Researcher: The target is an RNA polymerase sigma factor 70 region 4 type 2 domain-containing protein from Chromobacteriaceae.

Target sequence: MKLEQFNHVADLIGLKKQSREAVWLMEIDGMTGYAAAKQLDISESTVSRAHARFRRAIKELNAMASHLPLETR

Starting nanobody: EVQLVESGGGVVQPGGSLRLSCAASGFAIDESWMYWYRQAAGIERELIARIGVLGSIYYVDSVKGRFTISRDNSENTMYLQMNSLRAEDTGLYYCAKLGRGPNRDEPDLIWGQGTLVTVSS

A model of the two together, with the target as the first chain:
Amino acid sequence: MKLEQFNHVADLIGLKKQSREAVWLMEIDGMTGYAAAKQLDISESTVSRAHARFRRAIKELNAMASHLPLETR
Amino acid sequence: EVQLVESGGGVVQPGGSLRLSCAASGFAIDESWMYWYRQAAGIERELIARIGVLGSIYYVDSVKGRFTISRDNSENTMYLQMNSLRAEDTGLYYCAKLGRGPNRDEPDLIWGQGTLVTVSS
Repeated sequence: MKLEQFNHVADLIGLKKQSREAVWLMEIDGMTGYAAAKQLDISESTVSRAHARFRRAIKELNAMASHLPLETR
Repeated sequence: EVQLVESGGGVVQPGGSLRLSCAASGFAIDESWMYWYRQAAGIERELIARIGVLGSIYYVDSVKGRFTISRDNSENTMYLQMNSLRAEDTGLYYCAKLGRGPNRDEPDLIWGQGTLVTVSS
């Protein structure tokens, strides 16, 4: 997932900057929620909730569209 | 290949200033978490500043208000502006990039070579 696409989804669900950074660490950099929470000095429960919201948004977007149009061929 | 090259270290008197640079290649600096660490003799490296992909910044309390981390994405370079330097700031300064090693709980960092900062009267 590109940074641009990531930010668009995060904007749609209203992720604040710290929670958004934590979700980036998990989705793109592959960290666990524990590691991301530790790096950002926020609770694991905060990270877990933000990650779940992001994953649900992705799942809902994919389900509503049979596929998203690709801009490149 | 990922490479990080630090520069700007030197000898400075207490109260002086230095600006460190970390030139990155092999990746876009604005798409990775980036870090400054320092190591005094006989001590483990300590995190002193970090900057996230979305611009989240952290400083350890001992440098807060004196050091400033920044990035210049067009030059693919990270900086550490160090003001009001003290003797205890002496050490090797390393930049680092978040790696993607197999340990997801404690991902490895990719390190530069280090640049020496000496604060002495």

Modeller: The structures here are computed rather than measured, so every effect on binding is a prediction.

Researcher: Numbering sequentially along each chain, the first candidate has valine in place of Ser56, in the binder's CDR2. Is it an improvement?

Modeller: Yes, a predicted improvement, and it is carried forward. Serine's hydroxyl hydrogen-bonds to the target's Glu21. Valine gives that up but keeps the backbone bond and extends its packing to the target's Lys17, Gln18 and Leu40. Covering these helical residues with a nonpolar group seems worth more than the lost bond. Elsewhere, binder Gly101 gains a backbone bond with target Asp29, and binder Glu106 a salt bridge with target Lys38.

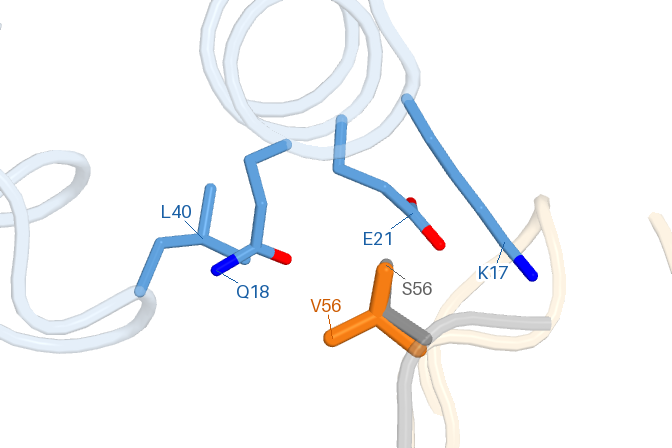
Valine in place of Ser56, with the old side chain gray, the new one orange, and target Lys17, Gln18, Glu21 and Leu40 blue. The close-ups each come from a single predicted structure, whose polar contacts are dashed; the discussion ignores those that don't recur across predictions.

Researcher: Is leucine in place of Ile29, with tyrosine in place of Trp33, a favourable change to CDR1?

Modeller: No, it is predicted to be strongly unfavourable, and no reliable bound arrangement emerges. Ile29 has no lasting target contact, whereas Trp33 hydrogen-bonds to the target's Glu21 and lies against Leu25, Gln39 and Leu40. Losing that broad indole ring is the likelier cause, though the mutations are not separated.

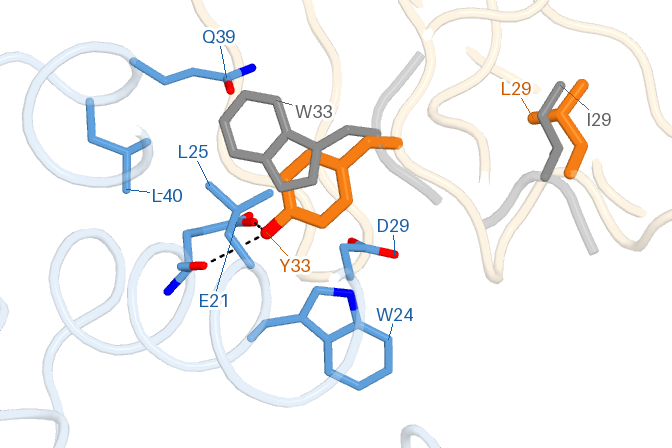
Tyrosine in place of Trp33 and leucine in place of Ile29, with target Glu21, Leu25, Gln39 and Leu40.

Researcher: Up, down or flat: where does binding go with tryptophan in place of Leu98, in CDR3?

Modeller: Down, in the prediction. Leucine rests against the target's Asp29. Tryptophan adds a hydrogen bond to that residue's backbone and reaches target Met31, but the binder loses Arg100's salt bridge and Gly101's backbone bond to Asp29. The bulky ring probably displaces its neighbours.

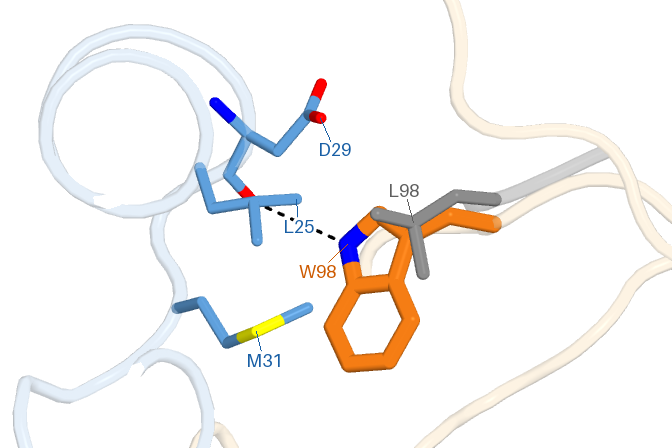
Tryptophan in place of Leu98, with target Leu25, Asp29 and Met31.

Researcher: What happens with phenylalanine in place of Tyr35 in CDR1, plus glutamine in place of Gly55 in CDR2?

Modeller: Predicted binding decreases. Phenylalanine lacks the hydroxyl that bonds to the target's Gln39 and only grazes that residue, and binder Arg50 stops packing there too. Glutamine merely keeps glycine's backbone bond to target Glu21. The visible losses centre on Gln39, but either mutation could contribute.

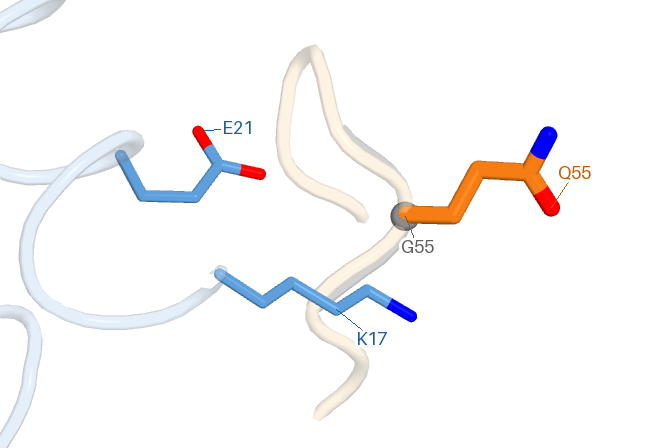
Glutamine in place of Gly55, with target Lys17 and Glu21.

Researcher: How is binding affected by tyrosine in place of Glu106, in CDR3?

Modeller: Hardly at all, as modelled, so Glu106 stays. Its salt bridge with the target's Lys38 disappears, and tyrosine finds no stable contact. That bridge apparently contributes little, as is common when water competes for the charges.

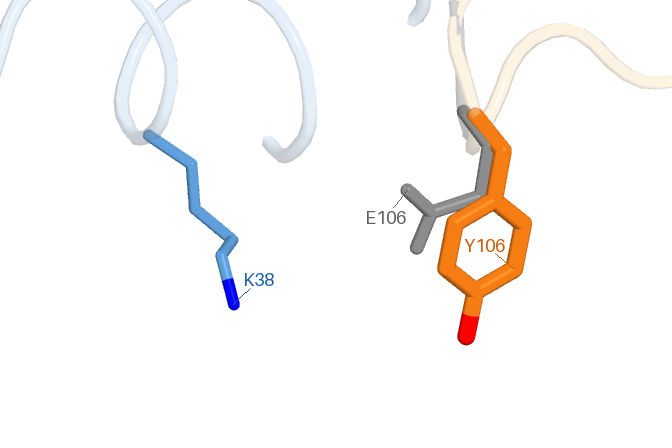
Tyrosine in place of Glu106, with target Lys38.

Researcher: With lysine in place of Gly99 and methionine in place of Arg104, both in CDR3, does the binder retain less affinity?

Modeller: No, it is predicted to hold much more, and both mutations are carried forward. Lysine, like glycine, only brushes the target's Asp29. Methionine keeps arginine's backbone bonds to target Gly30 and Thr32 and adds packing against target Met31, which binder Leu98 now also reaches. A small hydrophobic cluster could explain the gain, but the credit belongs to the pair.

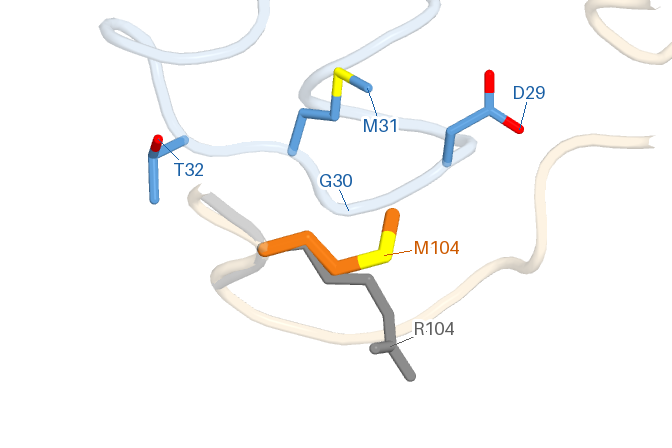
Methionine in place of Arg104, with target Asp29, Gly30, Met31 and Thr32.

Researcher: Is asparagine in place of Leu54, in CDR2, an improvement over the best design so far?

Modeller: No, it is a large predicted step backward. Leucine lies against the target's Arg20 and Glu21, with a backbone bond to the latter. With asparagine, the binder cannot be placed with confidence. A polar amide may be a poor partner for the carbon stretches of those side chains.

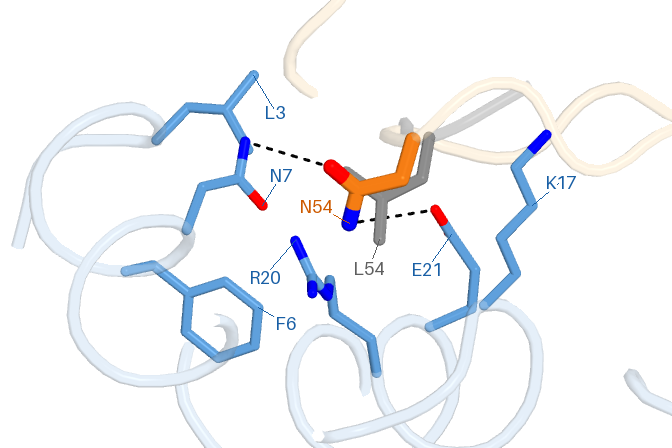
Asparagine in place of Leu54, with target Leu3, Phe6, Arg20 and Glu21.

Researcher: Is aspartate in place of Glu31, in CDR1, favourable?

Modeller: It is predicted to be neutral, and Glu31 stays. Glutamate leans on the target's Leu3, while the shorter aspartate only skims target Trp24. Binder Leu54 also gains a backbone bond to target Lys17. Glutamate's contact with Leu3 looks dispensable.

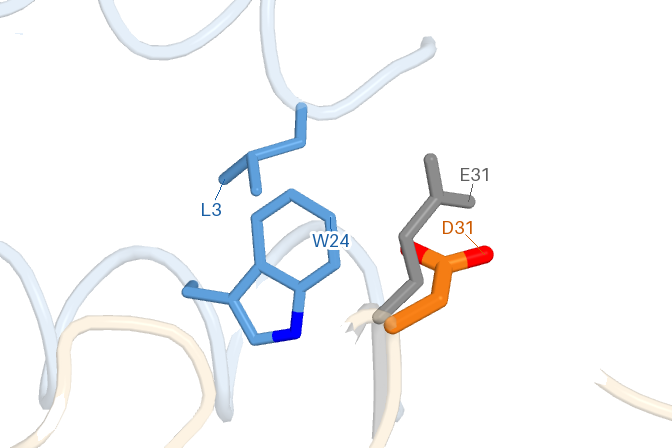
Aspartate in place of Glu31, with target Leu3 and Trp24.

Researcher: Up, down or flat for lysine in place of Arg100 together with tyrosine in place of Met104?

Modeller: Sharply down, by prediction. Arg100 packs against the target's Ile28 and forms a salt bridge with Asp29, while lysine scarcely reaches either despite having the same charge. Tyrosine preserves methionine's backbone bonds but loses the packing against target Met31. Binder Glu31 also leaves target Leu3. Two CDR3 contact points suffer together, so neither mutation can take the blame alone.

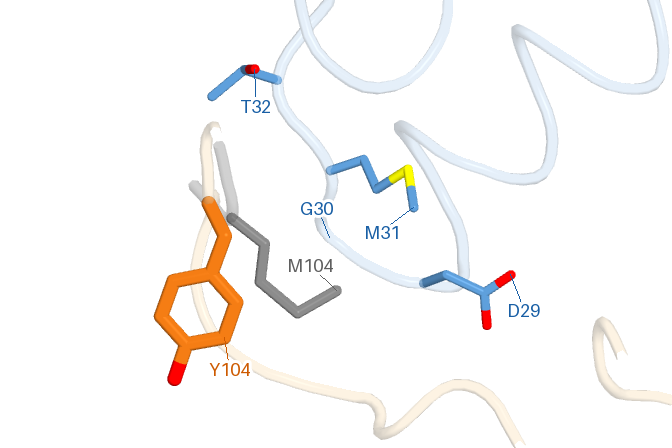
Tyrosine in place of Met104, with target Asp29, Gly30, Met31 and Thr32.

Researcher: What happens with just glutamate in place of Met104?

Modeller: Modelled binding decreases. Methionine's contacts with the target loop from Gly30 to Thr32 give way to glancing ones with target Tyr34 and Ala35. Binder Asn103 and Asp105 lose their hydrogen bonds to that loop, and Asn103 replaces Pro107 against target Met31. A negative charge seems ill suited beside Met31 and may shift this whole stretch of CDR3.

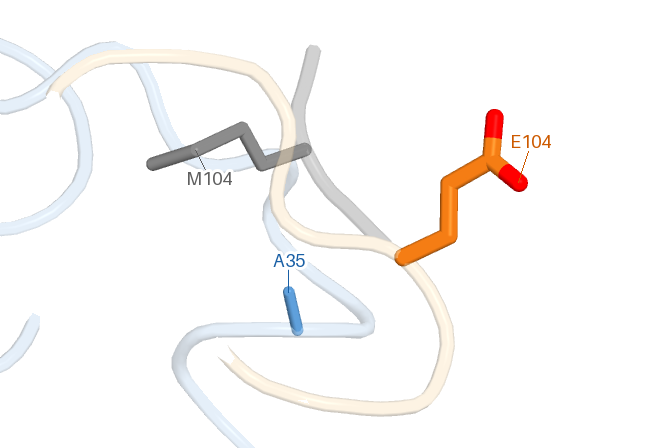
Glutamate in place of Met104, with target Ala35 and the old binder overlaid on the new pose.

Researcher: How is binding affected by aspartate in place of Leu54?

Modeller: Very negatively, in the prediction, with no dependable pose to inspect. The target's Arg20 might look like a partner for an acid, but leucine also lies against target Glu21, which would repel one. Since uncharged asparagine fares badly too, lost hydrophobic packing is the simpler inference.

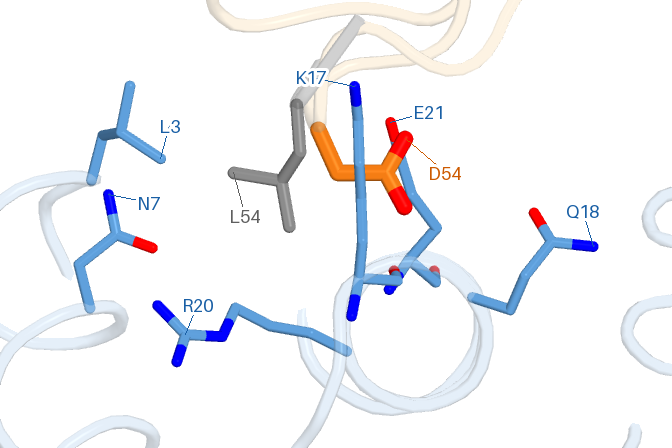
Aspartate in place of Leu54, overlaid on the earlier design's pose, with target Leu3, Lys17, Arg20 and Glu21.

Researcher: Does the candidate with tryptophan in place of Glu31 retain less affinity than the best design so far?

Modeller: Yes, it is expected to retain less. Tryptophan meets the target's Leu3 as glutamate does, while binder Val53 loses its own contact there. The larger ring may simply compete with a neighbour for the same surface.

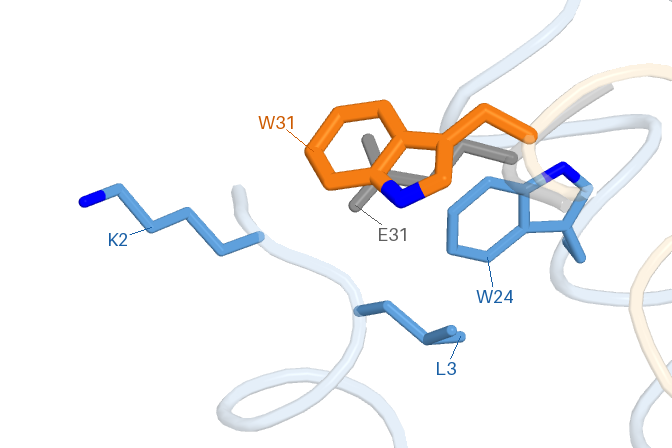
Tryptophan in place of Glu31, with target Lys2, Leu3 and Trp24.

Researcher: Is asparagine in place of Leu98 an improvement?

Modeller: No, it is a predicted step backward. Leucine now contacts both Asp29 and Met31 on the target. Asparagine gains a hydrogen bond to Asp29 but lets go of Met31. That nonpolar contact appears to matter more than the new bond, even with binder Leu54 adding packing against target Lys17.

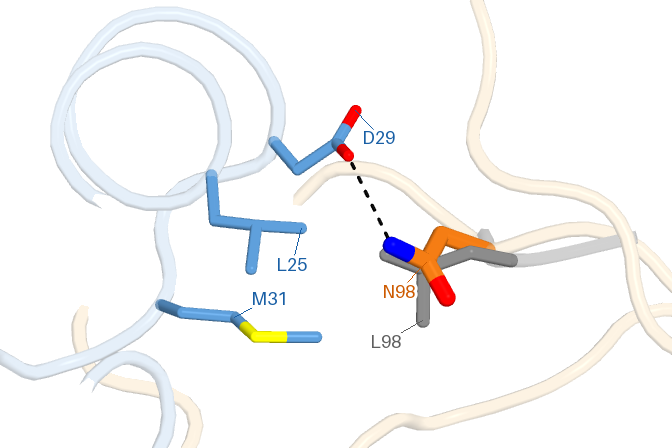
Asparagine in place of Leu98, with target Leu25, Asp29 and Met31.

Researcher: Is phenylalanine in place of Leu54 a favourable change?

Modeller: Yes, it is predicted to be favourable, and it becomes the best design so far. Phenylalanine keeps leucine's contacts with the target's Arg20 and Glu21 and extends to Leu3, Phe6 and Trp24. The ring appears to fill a hydrophobic, partly aromatic patch more completely, although binder Val53 gives up its contact with Leu3.

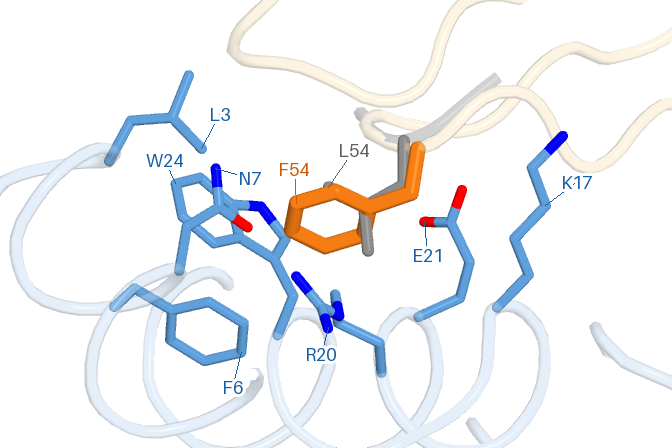
Phenylalanine in place of Leu54, with target Leu3, Phe6, Arg20, Glu21 and Trp24.

Researcher: Up, down or flat for methionine in place of Phe54?

Modeller: Down, as computed. Methionine reaches the same target residues except Leu3, which returns to binder Val53. Being hydrophobic is apparently only part of the requirement, and a slim, flexible chain probably fills this space less well than a rigid ring.

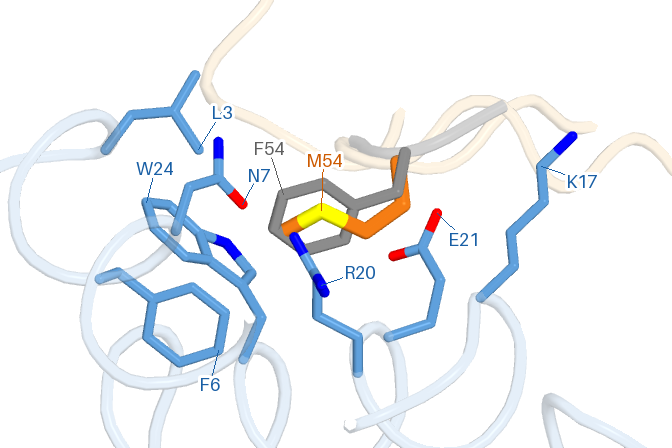
Methionine in place of Phe54, with target Leu3, Phe6, Arg20, Glu21 and Trp24.

Researcher: What happens with arginine in place of Leu98?

Modeller: Binding is predicted to decrease. Arginine keeps contact with the target's Met31 but loses the packing against Asp29 and forms no salt bridge with it. Binder Met104 and Pro107 come away from Met31, and Met104 loses a bond to target Thr32, though binder Glu31 gains contact with target Trp24. The long, charged chain seems to disturb the nonpolar cluster.

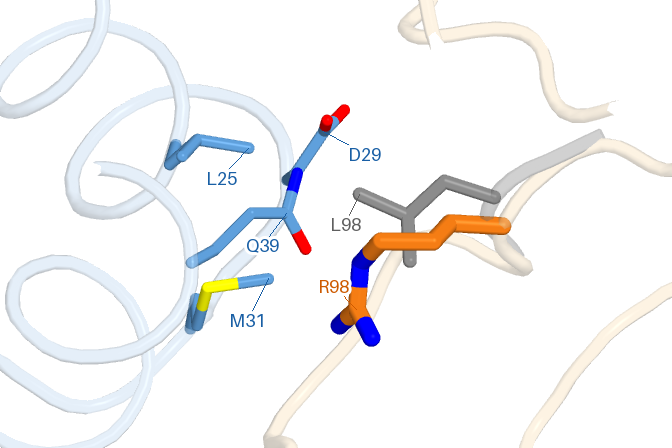
Arginine in place of Leu98, with target Leu25, Asp29, Met31 and Gln39.

Researcher: How is binding affected by serine in place of Asp105, in CDR3?

Modeller: It isn't, really, according to the prediction, so Asp105 stays. Aspartate hydrogen-bonds to the target's Thr32, while serine makes only faint contact with Thr32, Tyr34 and Ala35. The bond may be expendable because the backbone of binder Met104 already holds Thr32.

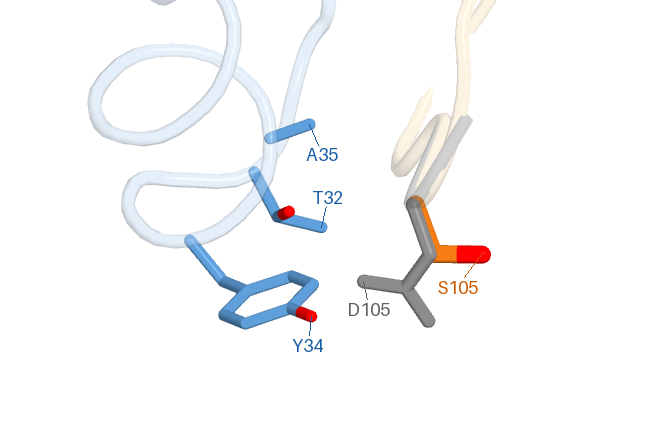
Serine in place of Asp105, with target Thr32, Tyr34 and Ala35.

Researcher: Which design is best overall?

Modeller: The one with phenylalanine in place of Leu54, valine in place of Ser56, lysine in place of Gly99 and methionine in place of Arg104. It is predicted to bind far better than the starting nanobody, with a confidently modelled interface.

Its sequence: EVQLVESGGGVVQPGGSLRLSCAASGFAIDESWMYWYRQAAGIERELIARIGVFGVIYYVDSVKGRFTISRDNSENTMYLQMNSLRAEDTGLYYCAKLKRGPNMDEPDLIWGQGTLVTVSS

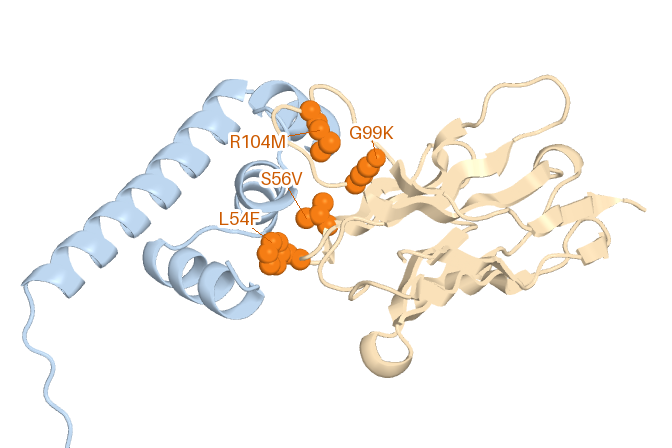
The whole final complex, with the target pale blue, the binder pale orange and the side chains that differ from the start as orange spheres.

Researcher: What does this target want from a binder?

Modeller: On the target's helices, the predictions favour nonpolar packing around Glu21, which the binder's backbone hydrogen-bonds from positions 53 to 56. That means an aromatic ring at 54 and a compact hydrophobic residue such as valine at 56. Binder Trp33 and Tyr35, bonding to target Glu21 and Gln39 respectively, look worth keeping, though that evidence comes from paired mutations.

Along the target's Asp29 to Thr32, they favour backbone pairing with CDR3, and moderately sized hydrophobic side chains, binder Leu98 and Met104, against target Met31. Binder Arg100's salt bridge probably helps, and Lys99's separate role is unknown. Positions 105 and 106 tolerate losing their polar contacts, and 31 accepts a shorter acid.

The predictions argue against small polar residues at 54, bulky or polar ones at 98, an acid at 104 and tryptophan at 31. An added hydrogen bond does not appear to pay here when it costs hydrophobic packing or a neighbour's contacts.